# Design review: an antibody Fv against a Spirosoma OmpA family protein

Target, an OmpA family protein from Spirosoma: MLIAPKGEPTQLKSIRFAQSKPELLPESQAELDQLLAFMNGNPKAEIELAGHTDNQGNFEENVQLSRLRVEAVKEYLVRNGIAASRVTAKGYGPSRPIASNNHEETRRLNRRVEFTVTKE

Starting Fv, with each chain numbered sequentially: VH: QVQLVQSGAEVKKPGSSVKVSCKASGGSFSGPSLTVSWVRQAPGQGLEWMGGITPTSGFANYAQKFQGRVTITADESTSTAYMELSSLRSEDTAVYYCARDLPAFGMDVWGQGTTVTVSS VL: DIQMTQSPSSVSTSVGDRVTITCRASQDISKNLAWYQQKPGKAPKLLIYDASRLQSGVPSRFSGSGSGTDFTLTISTLQPEDFATYYCQQDYRLPFTFGGGTKVDIK

The two are predicted to dock like this:
């Protein structure tokens, strides 16, 4: 169901985490399974999972939180049979904002998870 | 395949403004974390990142050095980004590059550069 | 801002030589480091991203290594088309910053 052109980030809009924690929430399950289906349907594909935060709080802690969050997604894929070498997890923290951090309505857009096909 | 084509060279007087365009050919600026970065290079010197924009959201970031003098905009429908630098000084004489900037791949496609000369 | 220090600033060398260029970040940037090649009058060209990943179409004689603060670009067997200036760049934290460049010249 997911369609992902090589090189272009695709947002995982339904992946959710506990507040300020790397723990995946149950509502993430359907999209995690769609990502798994994508990986199984494209056996040569390699991806980068990218974690992003808003700019609230400590920069280094946000980099770490975003990394741990996408590592949890990678761990789900690996437990379900995807070779670890096919998935890179990288935390960007607040370094790649897509919206203003000055107002909550736009700041929330920076809190996101994406994947990018890096090899096909 | 994808090319970035910039507007032509400009000669400007101190205190004026310059606006450089950057148009994608053979592709588009449609990815949600795809940014267009602007990098300048003074004669005989190195590269300096000025700022970037996410064309899908219109959100721009600026290096502090240029904050208040530079405005970066984009028109996703025409796949064109713009950089405007105001209050020009002789030290703003440089080649100005745009680049497609992807989290997974960095600045993988560059425009040909636009020479801006500021002379009294 | 994260300062990127390249060395050497220039090197005179011959076709067939091994060339090593170093880049040091003023703070830990993990593997968030790219290398670019620039020839006179041309835009930079991406060679290496994420410290060690080779960009598509770049010859395998180019390699990158390092993590944290110290990074290296290596050209294993220099070719005539490799005479250029090389820049490192961090993409760990805004503003993104470049090293001062290393000019690789014919001896």
């Amino acid at each position: 169901m997911l369609i992902a052109p090589k090189g272009e980030p695709t947002q995982l809009k339904s992946i959710r985490f506990a507040q300020s924690k790397p723990e995946l929430l149950p509502e993430s399950q359907a999209e995690l399974d769609q990502l798994l289906a994508f990986m199984n349907g494209n056996p040569k594909a390699e991806i980068e999972l990218a974690g992003h935060t808003d700019n609230q709080g400590n920069f280094e802690e946000n980099v770490q939180l975003s990394r741990l969050r996408v590592e949890a997604v990678k761990e789900y894929l690996v437990r379900n049979g995807i070779a670890a070498s096919r998935v890179t997890a990288k935390g960007y923290g607040p370094s790649r904002p897509i919206a203003s951090n000055n107002h909550e309505e736009t700041r929330r857009l920076n809190r996101r998870v994406e994947f990018t096909v890096t090899k096909e | 395949q994808v090319q970035l084509v910039q507007s032509g060279a400009e000669v400007k007087k101190p205190g004026s403004s310059v606006k450089v365009s950057c148009k994608a050919s053979g592709g588009s600026f449609s990815g949600p974390s795809l940014t267009v970065s602007w990098v300048r290079q003074a004669p005989g010197q190195g590269l300096e990142w000025m700022g970037g924009i996410t064309p899908t959201s219109g959100f721009a970031n600026y290096a502090q050095k240029f904050q208040g003098r530079v405005t970066i905009t984009a028109d996703e429908s025409t796949s064109t980004a713009y950089m405007e630098l105001s209050s020009l000084r002789s030290e703003d004489t440089a080649v100005y590059y745009c680049a497609r900037d992807l989290p997974a791949f960095g600045m993988d496609v560059w425009g040909q550069g636009t020479t801006v000369t500021v002379s009294s | 801002d994260i300062q990127m220090t390249q060395s050497p600033s220039s090197v005179s060398t011959s076709v067939g030589d091994r060339v090593t260029i170093t880049c040091r970040a003023s703070q830990d940037i993990s593997k968030n480091l790219a290398w670019y090649q620039q020839k006179p009058g041309k835009a930079p060209k991406l060679l290496i991203y994420d410290a060690s990943r080779l960009q598509s179409g770049v010859p395998s004689r180019f390699s990158g290594s390092g993590s944290g603060t110290d990074f290296t670009l290596t050209i294993s067997t220099l070719q005539p088309e490799d005479f250029a200036t090389y820049y490192c760049q961090q993409d760990y934290r805004l503003p993104f910053t470049f090293g001062g460049g290393t000019k690789v010249d014919i001896k």

All structures and binding effects described here were predicted by computation, and none was measured.

## 1. Heavy L102Q and F105T

The calculation strongly disfavored heavy L102Q with F105T. In the parent's CDR-H3, Leu102 had grazed target Gly7, Pro9 and Arg96, while Phe105 rested against target Gly7 and Thr118. The variant could not be placed reliably. Making both hydrophobic side chains polar may have undermined the loop's packing.

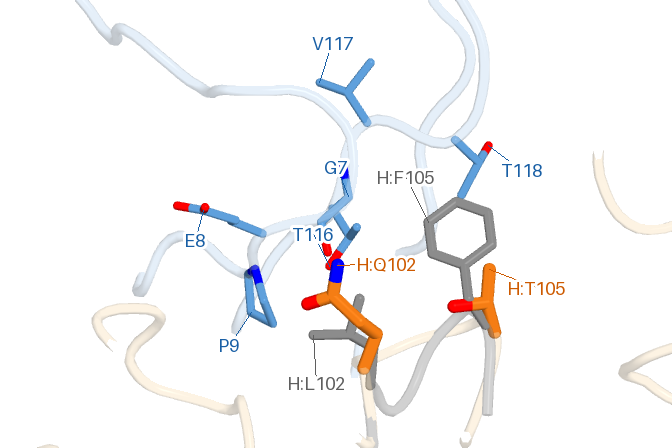
Heavy F105T and L102Q overlaid on the parent's pose near target Gly7, Pro9 and Thr118, with old side chains gray, new ones orange and target residues blue. Here and below, any dashes link polar atoms that lie close in one sampled model; only those that persist from model to model count as bonds in the text.

## 2. Heavy N61T and F105L

Heavy N61T with F105L was neither favored nor disfavored, so the parent stayed. Heavy residue 61 brushed target Pro97 in both designs. Heavy Leu105 still met target Thr118 but lost Gly7, suggesting that a smaller hydrophobe could do much of the ring's job. Elsewhere, light Asn32 lost its hydrogen bond to target Lys90, while the gains included packing between heavy Ala104 and target Glu48.

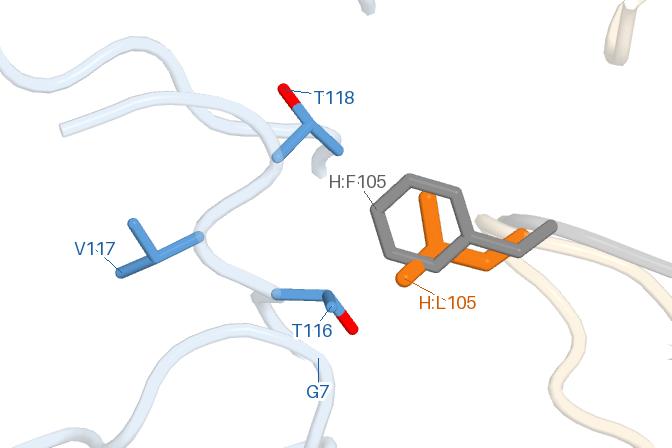
Heavy F105L beside target Gly7, Thr116 and Thr118.

## 3. Heavy G31A and light S30L

Heavy G31A with light S30L was strongly favored and became the parent. Neither original residue had held a steady contact. Now Ala31 in CDR-H1 packed against target Glu8, and Leu30 in CDR-L1 just reached target Val63. Added nonpolar surface, or a stiffer loop without glycine, may have helped, though neither substitution was tested alone.

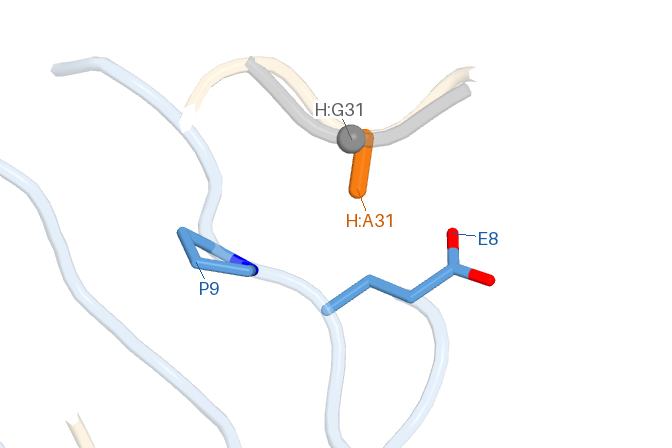
Heavy G31A beside target Glu8 and Pro9.

## 4. Heavy T54S and L102D

Combining heavy T54S and L102D was strongly disfavored. Heavy Thr54 had packed against target Ile98, and heavy Leu102 against target Pro9. No dependable pose emerged for the variant. Removing a methyl group from one nonpolar contact and putting a charge at the other could each have been costly.

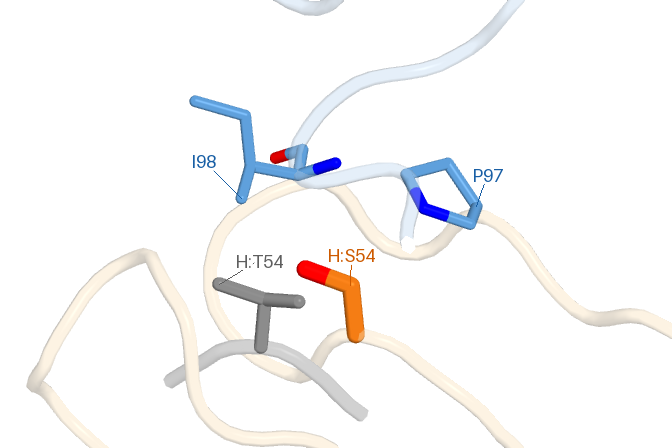
Heavy T54S near target Pro97 and Ile98.

## 5. Light N32S and L94T

Light N32S with L94T was disfavored by a wide margin. In the parent, light Asn32 hydrogen-bonded to target Lys90 and light Leu94 lay against target Pro97. The variant's placement was uncertain, but serine may have been too short for the bond, and threonine offered less nonpolar surface to the proline.

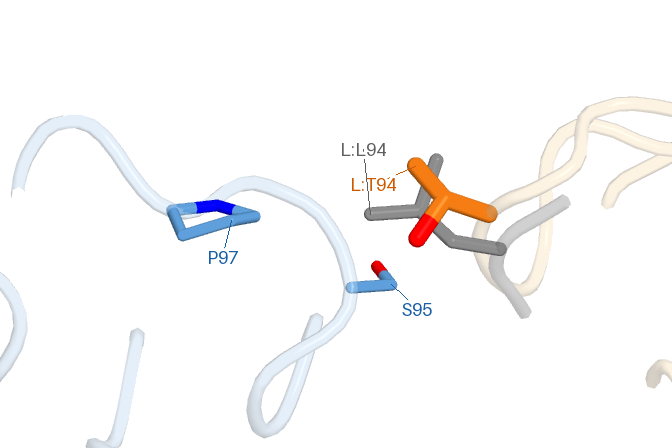
Light L94T overlaid on the parent's pose near target Ser95 and Pro97.

## 6. Heavy S57Y and light F96R

The calculation heavily disfavored heavy S57Y with light F96R. Heavy Ser57's hydrogen bond to the backbone of target Ile98 gave way to tyrosine packing against target Ile98 and Leu109. Light Phe96 had rested on target Arg96, and its replacement put a positive charge beside that arginine. Heavy Ala31 also lost target Glu8. Repulsion and the missing hydrogen bond were both plausible causes.

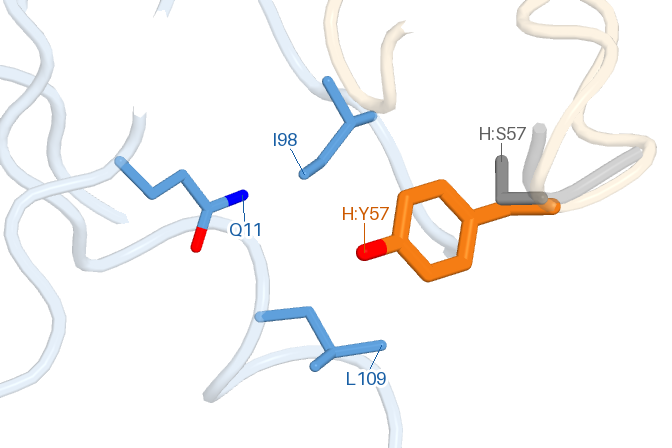
Heavy S57Y with target Gln11, Ile98 and Leu109.

## 7. Heavy T54I and light L30F

The variant carrying heavy T54I and light L30F was disfavored. Heavy Ile54 kept the packing against target Ile98, but light Phe30 lost leucine's faint contact with target Val63. The added bulk may have nudged the interface: heavy Ser33 lost its hydrogen bond to target Arg112, heavy Asp101 its salt bridge to target Arg96, and light Leu94 its contact with target Pro97.

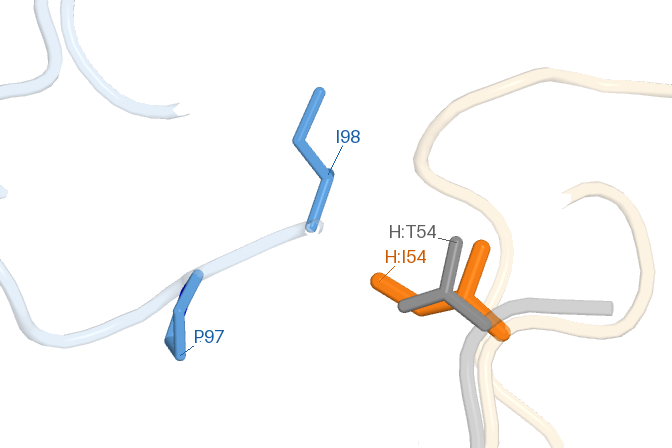
Heavy T54I beside target Pro97 and Ile98.

## 8. Heavy L102G and light N32E

Heavy L102G with light N32E was strongly disfavored by the calculation. Glycine gave up the packing against target Pro9. Although glutamate might have paired with target Lys90, light Glu32 instead hydrogen-bonded to target Ser100 and His103, suggesting a shifted pose. The salt bridge from heavy Asp101 to target Arg96 also disappeared.

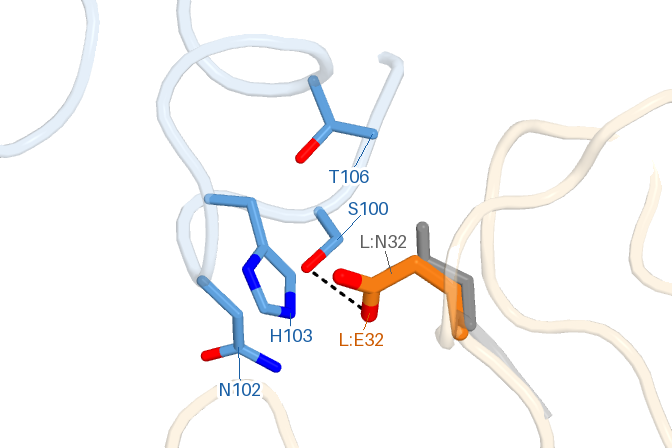
Light N32E near target Ser100 and His103, with the parent overlaid on the variant's pose.

## 9. Light D91E and R93N

The calculation favored light D91E with R93N, and both were carried forward. In CDR-L3, Glu91 retained the salt bridge to target Arg96, and Asn93 packed against target Phe59 as arginine had. The unchanged contacts did not explain the gain, though a longer acid might have allowed better salt-bridge geometry.

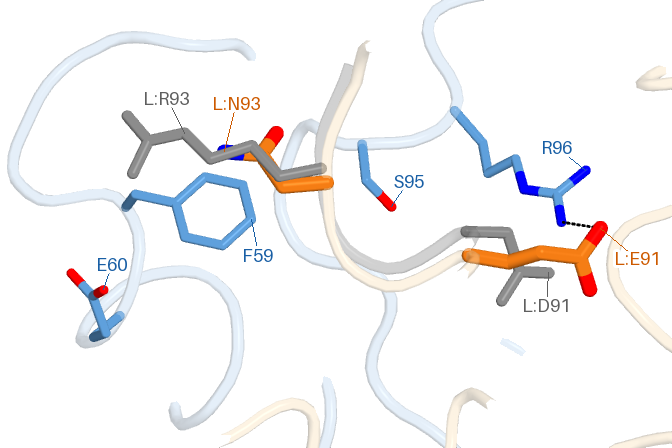
Light R93N and D91E near target Phe59 and Arg96.

## 10. Heavy D108Y and light E91R

Heavy D108Y with light E91R was disfavored. Heavy residue 108 had no lasting target contact before or after. Light Arg91 exchanged the salt bridge with target Arg96 for a backbone hydrogen bond and brought like charges together, while heavy Asp101 lost its own bridge to that arginine. New packing by heavy Pro103 and Phe105 apparently did not compensate, although an indirect cost from D108Y was also possible.

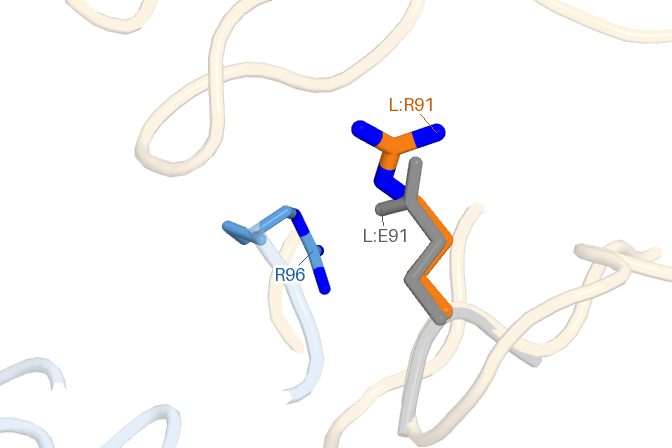
Light E91R beside target Arg96.

## 11. Heavy L102F and light N93I

Pairing heavy L102F with light N93I was strongly disfavored. The parent's residues had packed against target Pro9 and Phe59, respectively, and the variant gave no trustworthy pose. The ring or the branched isoleucine may have fitted poorly, despite their nonpolar partners.

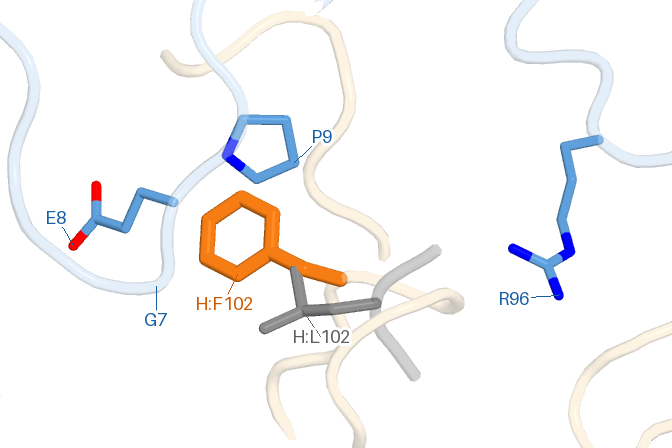
Heavy L102F near target Gly7, Pro9 and Arg96.

## 12. Light K31D and N32Q

The calculation was essentially indifferent to light K31D with N32Q, and neither was kept. Light Lys31 had made no steady contact, whereas Asp31 formed a salt bridge with target Lys90. Light Gln32 gave up asparagine's hydrogen bond to that lysine and packed against target Tyr92. Heavy Asp101 also lost its bridge to target Arg96, so gains and losses may have canceled.

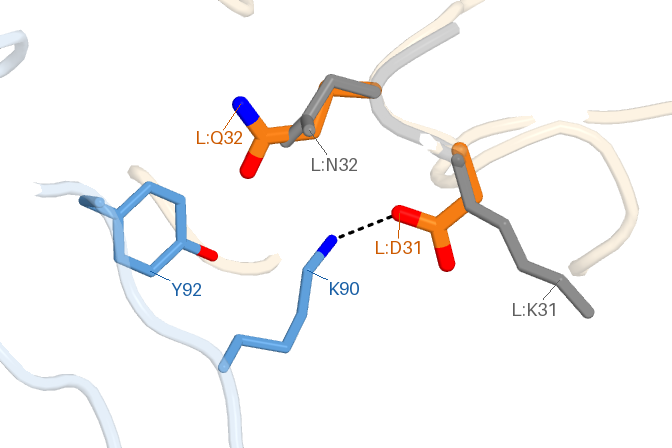
Light N32Q and K31D with target Lys90 and Tyr92.

## 13. Heavy L102T and light E91R

Heavy L102T with light E91R was favored, making this variant the parent. Heavy Thr102 preserved the packing against target Pro9, while heavy Pro103 gained packing against target His52, and light Arg53 against target Thr88. Light Arg91 again made a backbone hydrogen bond to target Arg96 despite their like charges. The salt bridges to that arginine were lost, as was light Tyr92's contact with target Val63.

Since E91R also appeared in the disfavored variant 10, its partner substitution evidently mattered. Compact threonine may have let CDR-H3 settle better, but neither substitution was isolated.

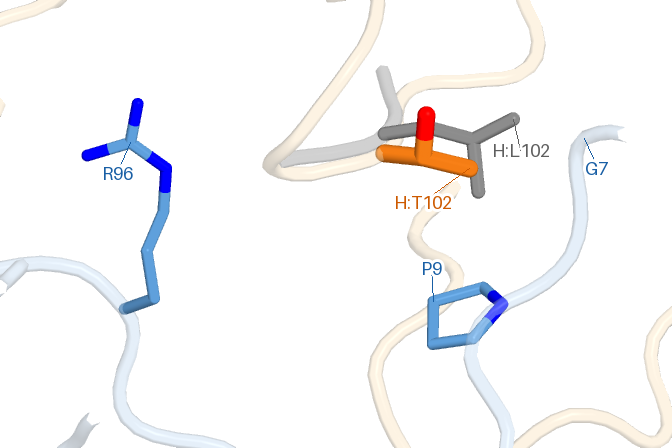
Heavy L102T beside target Gly7, Pro9 and Arg96.

## 14. Heavy S57D and F105W

Heavy S57D with F105W was sharply disfavored. Serine had hydrogen-bonded to the backbone of target Ile98, and phenylalanine had packed against target Gly7 and Thr118. The variant could not be positioned with confidence. Aspartate may have failed to replace the serine hydroxyl, or tryptophan may have been too large for a site that accepted phenylalanine and leucine.

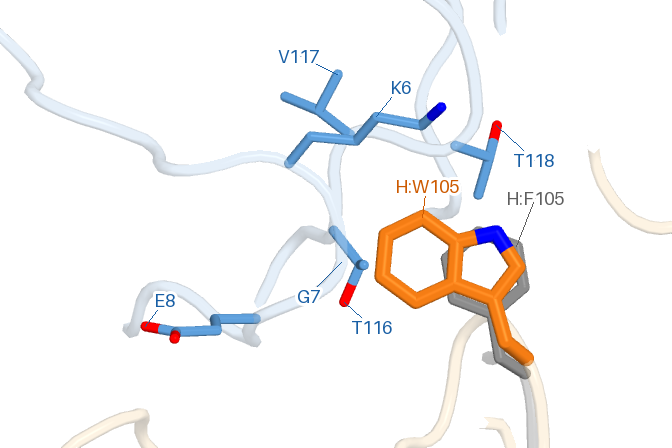
Heavy F105W overlaid on the parent's pose near target Gly7 and Thr118.

## 15. Heavy P103R and light R91S

The calculation strongly disfavored heavy P103R with light R91S. Heavy Arg103 gained salt bridges to target Glu48 and Glu114, a hydrogen bond to Thr116, and packing against Pro9 and Ala50. It still touched target Tyr92 but lost proline's backbone hydrogen bond there, along with the contact with target His52. Light Ser91 kept the backbone bond to target Arg96 without the like charge.

These largely attractive contacts did not explain the outcome well. Proline's rigidity may have mattered, as may the packing that heavy Ala104 lost with target Glu48 and light Arg53 with target Thr88.

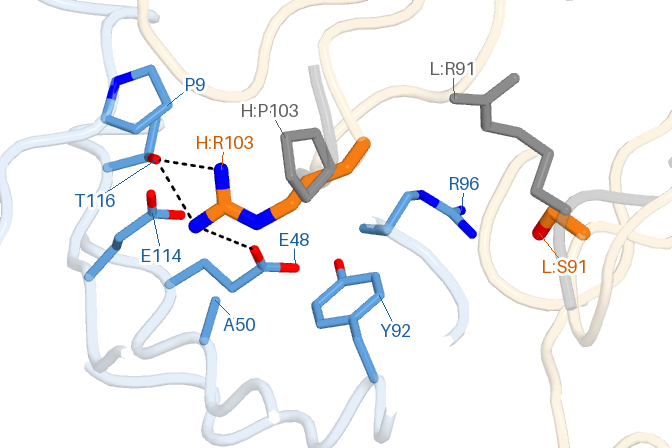
Heavy P103R and light R91S among target Glu48, Tyr92, Arg96 and Glu114.

## The resulting design and the target's preferences

Variant 13 was the best overall, strongly favored over the start and with a confidently predicted interface. It carried heavy G31A and L102T with light S30L, D91R and R93N.

Final Fv: VH: QVQLVQSGAEVKKPGSSVKVSCKASGGSFSAPSLTVSWVRQAPGQGLEWMGGITPTSGFANYAQKFQGRVTITADESTSTAYMELSSLRSEDTAVYYCARDTPAFGMDVWGQGTTVTVSS VL: DIQMTQSPSSVSTSVGDRVTITCRASQDILKNLAWYQQKPGKAPKLLIYDASRLQSGVPSRFSGSGSGTDFTLTISTLQPEDFATYYCQQRYNLPFTFGGGTKVDIK

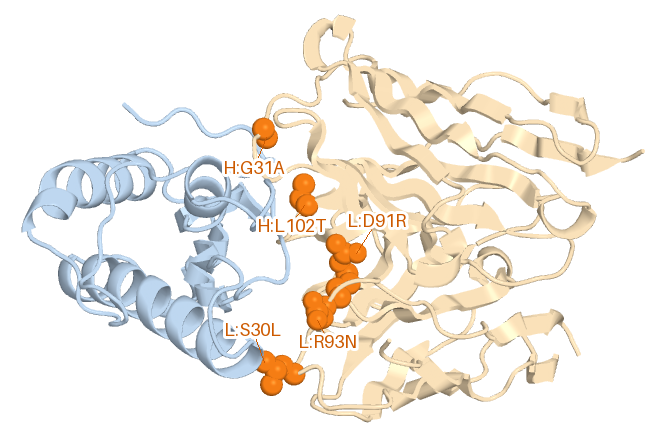
The final complex, with the target pale blue, the binder pale orange and side chains that differ from the start as orange spheres.

On the heavy chain, the predictions favored close packing supported by small hydrogen-bonding residues. Thr54, Ser57 and the aromatic Phe59 covered the target loop from Pro97 to Ser100. Heavy Ser33, never varied, bonded to target Arg112 and Glu114. The preferred CDR-H3 offered threonine or leucine at 102 to target Pro9, proline at 103 to target His52 and Tyr92, alanine at 104 to target Glu48 and Thr116, and phenylalanine or leucine at 105 to target Thr118.

On the light chain, the favored designs met target Lys90 with polar Asn32 and acidic Asp50, and target Thr88 with Arg53. Light Tyr92 and Asn93 covered target Phe59, while hydrophobic light Leu94 and Phe96 lay against target Pro97 and Arg96. A salt bridge to that arginine was dispensable in the best design. The largest predicted gain came from heavy Ala31 and light Leu30 together, at previously unengaged positions.

The predictions disfavored variants with bulk or charge at heavy 57; glycine, glutamine, aspartate or phenylalanine at heavy 102; arginine at heavy 103; threonine or tryptophan at heavy 105; or polar replacements at light 94 and 96. Every substitution was tried as part of a pair, so these single-position preferences remained inferences.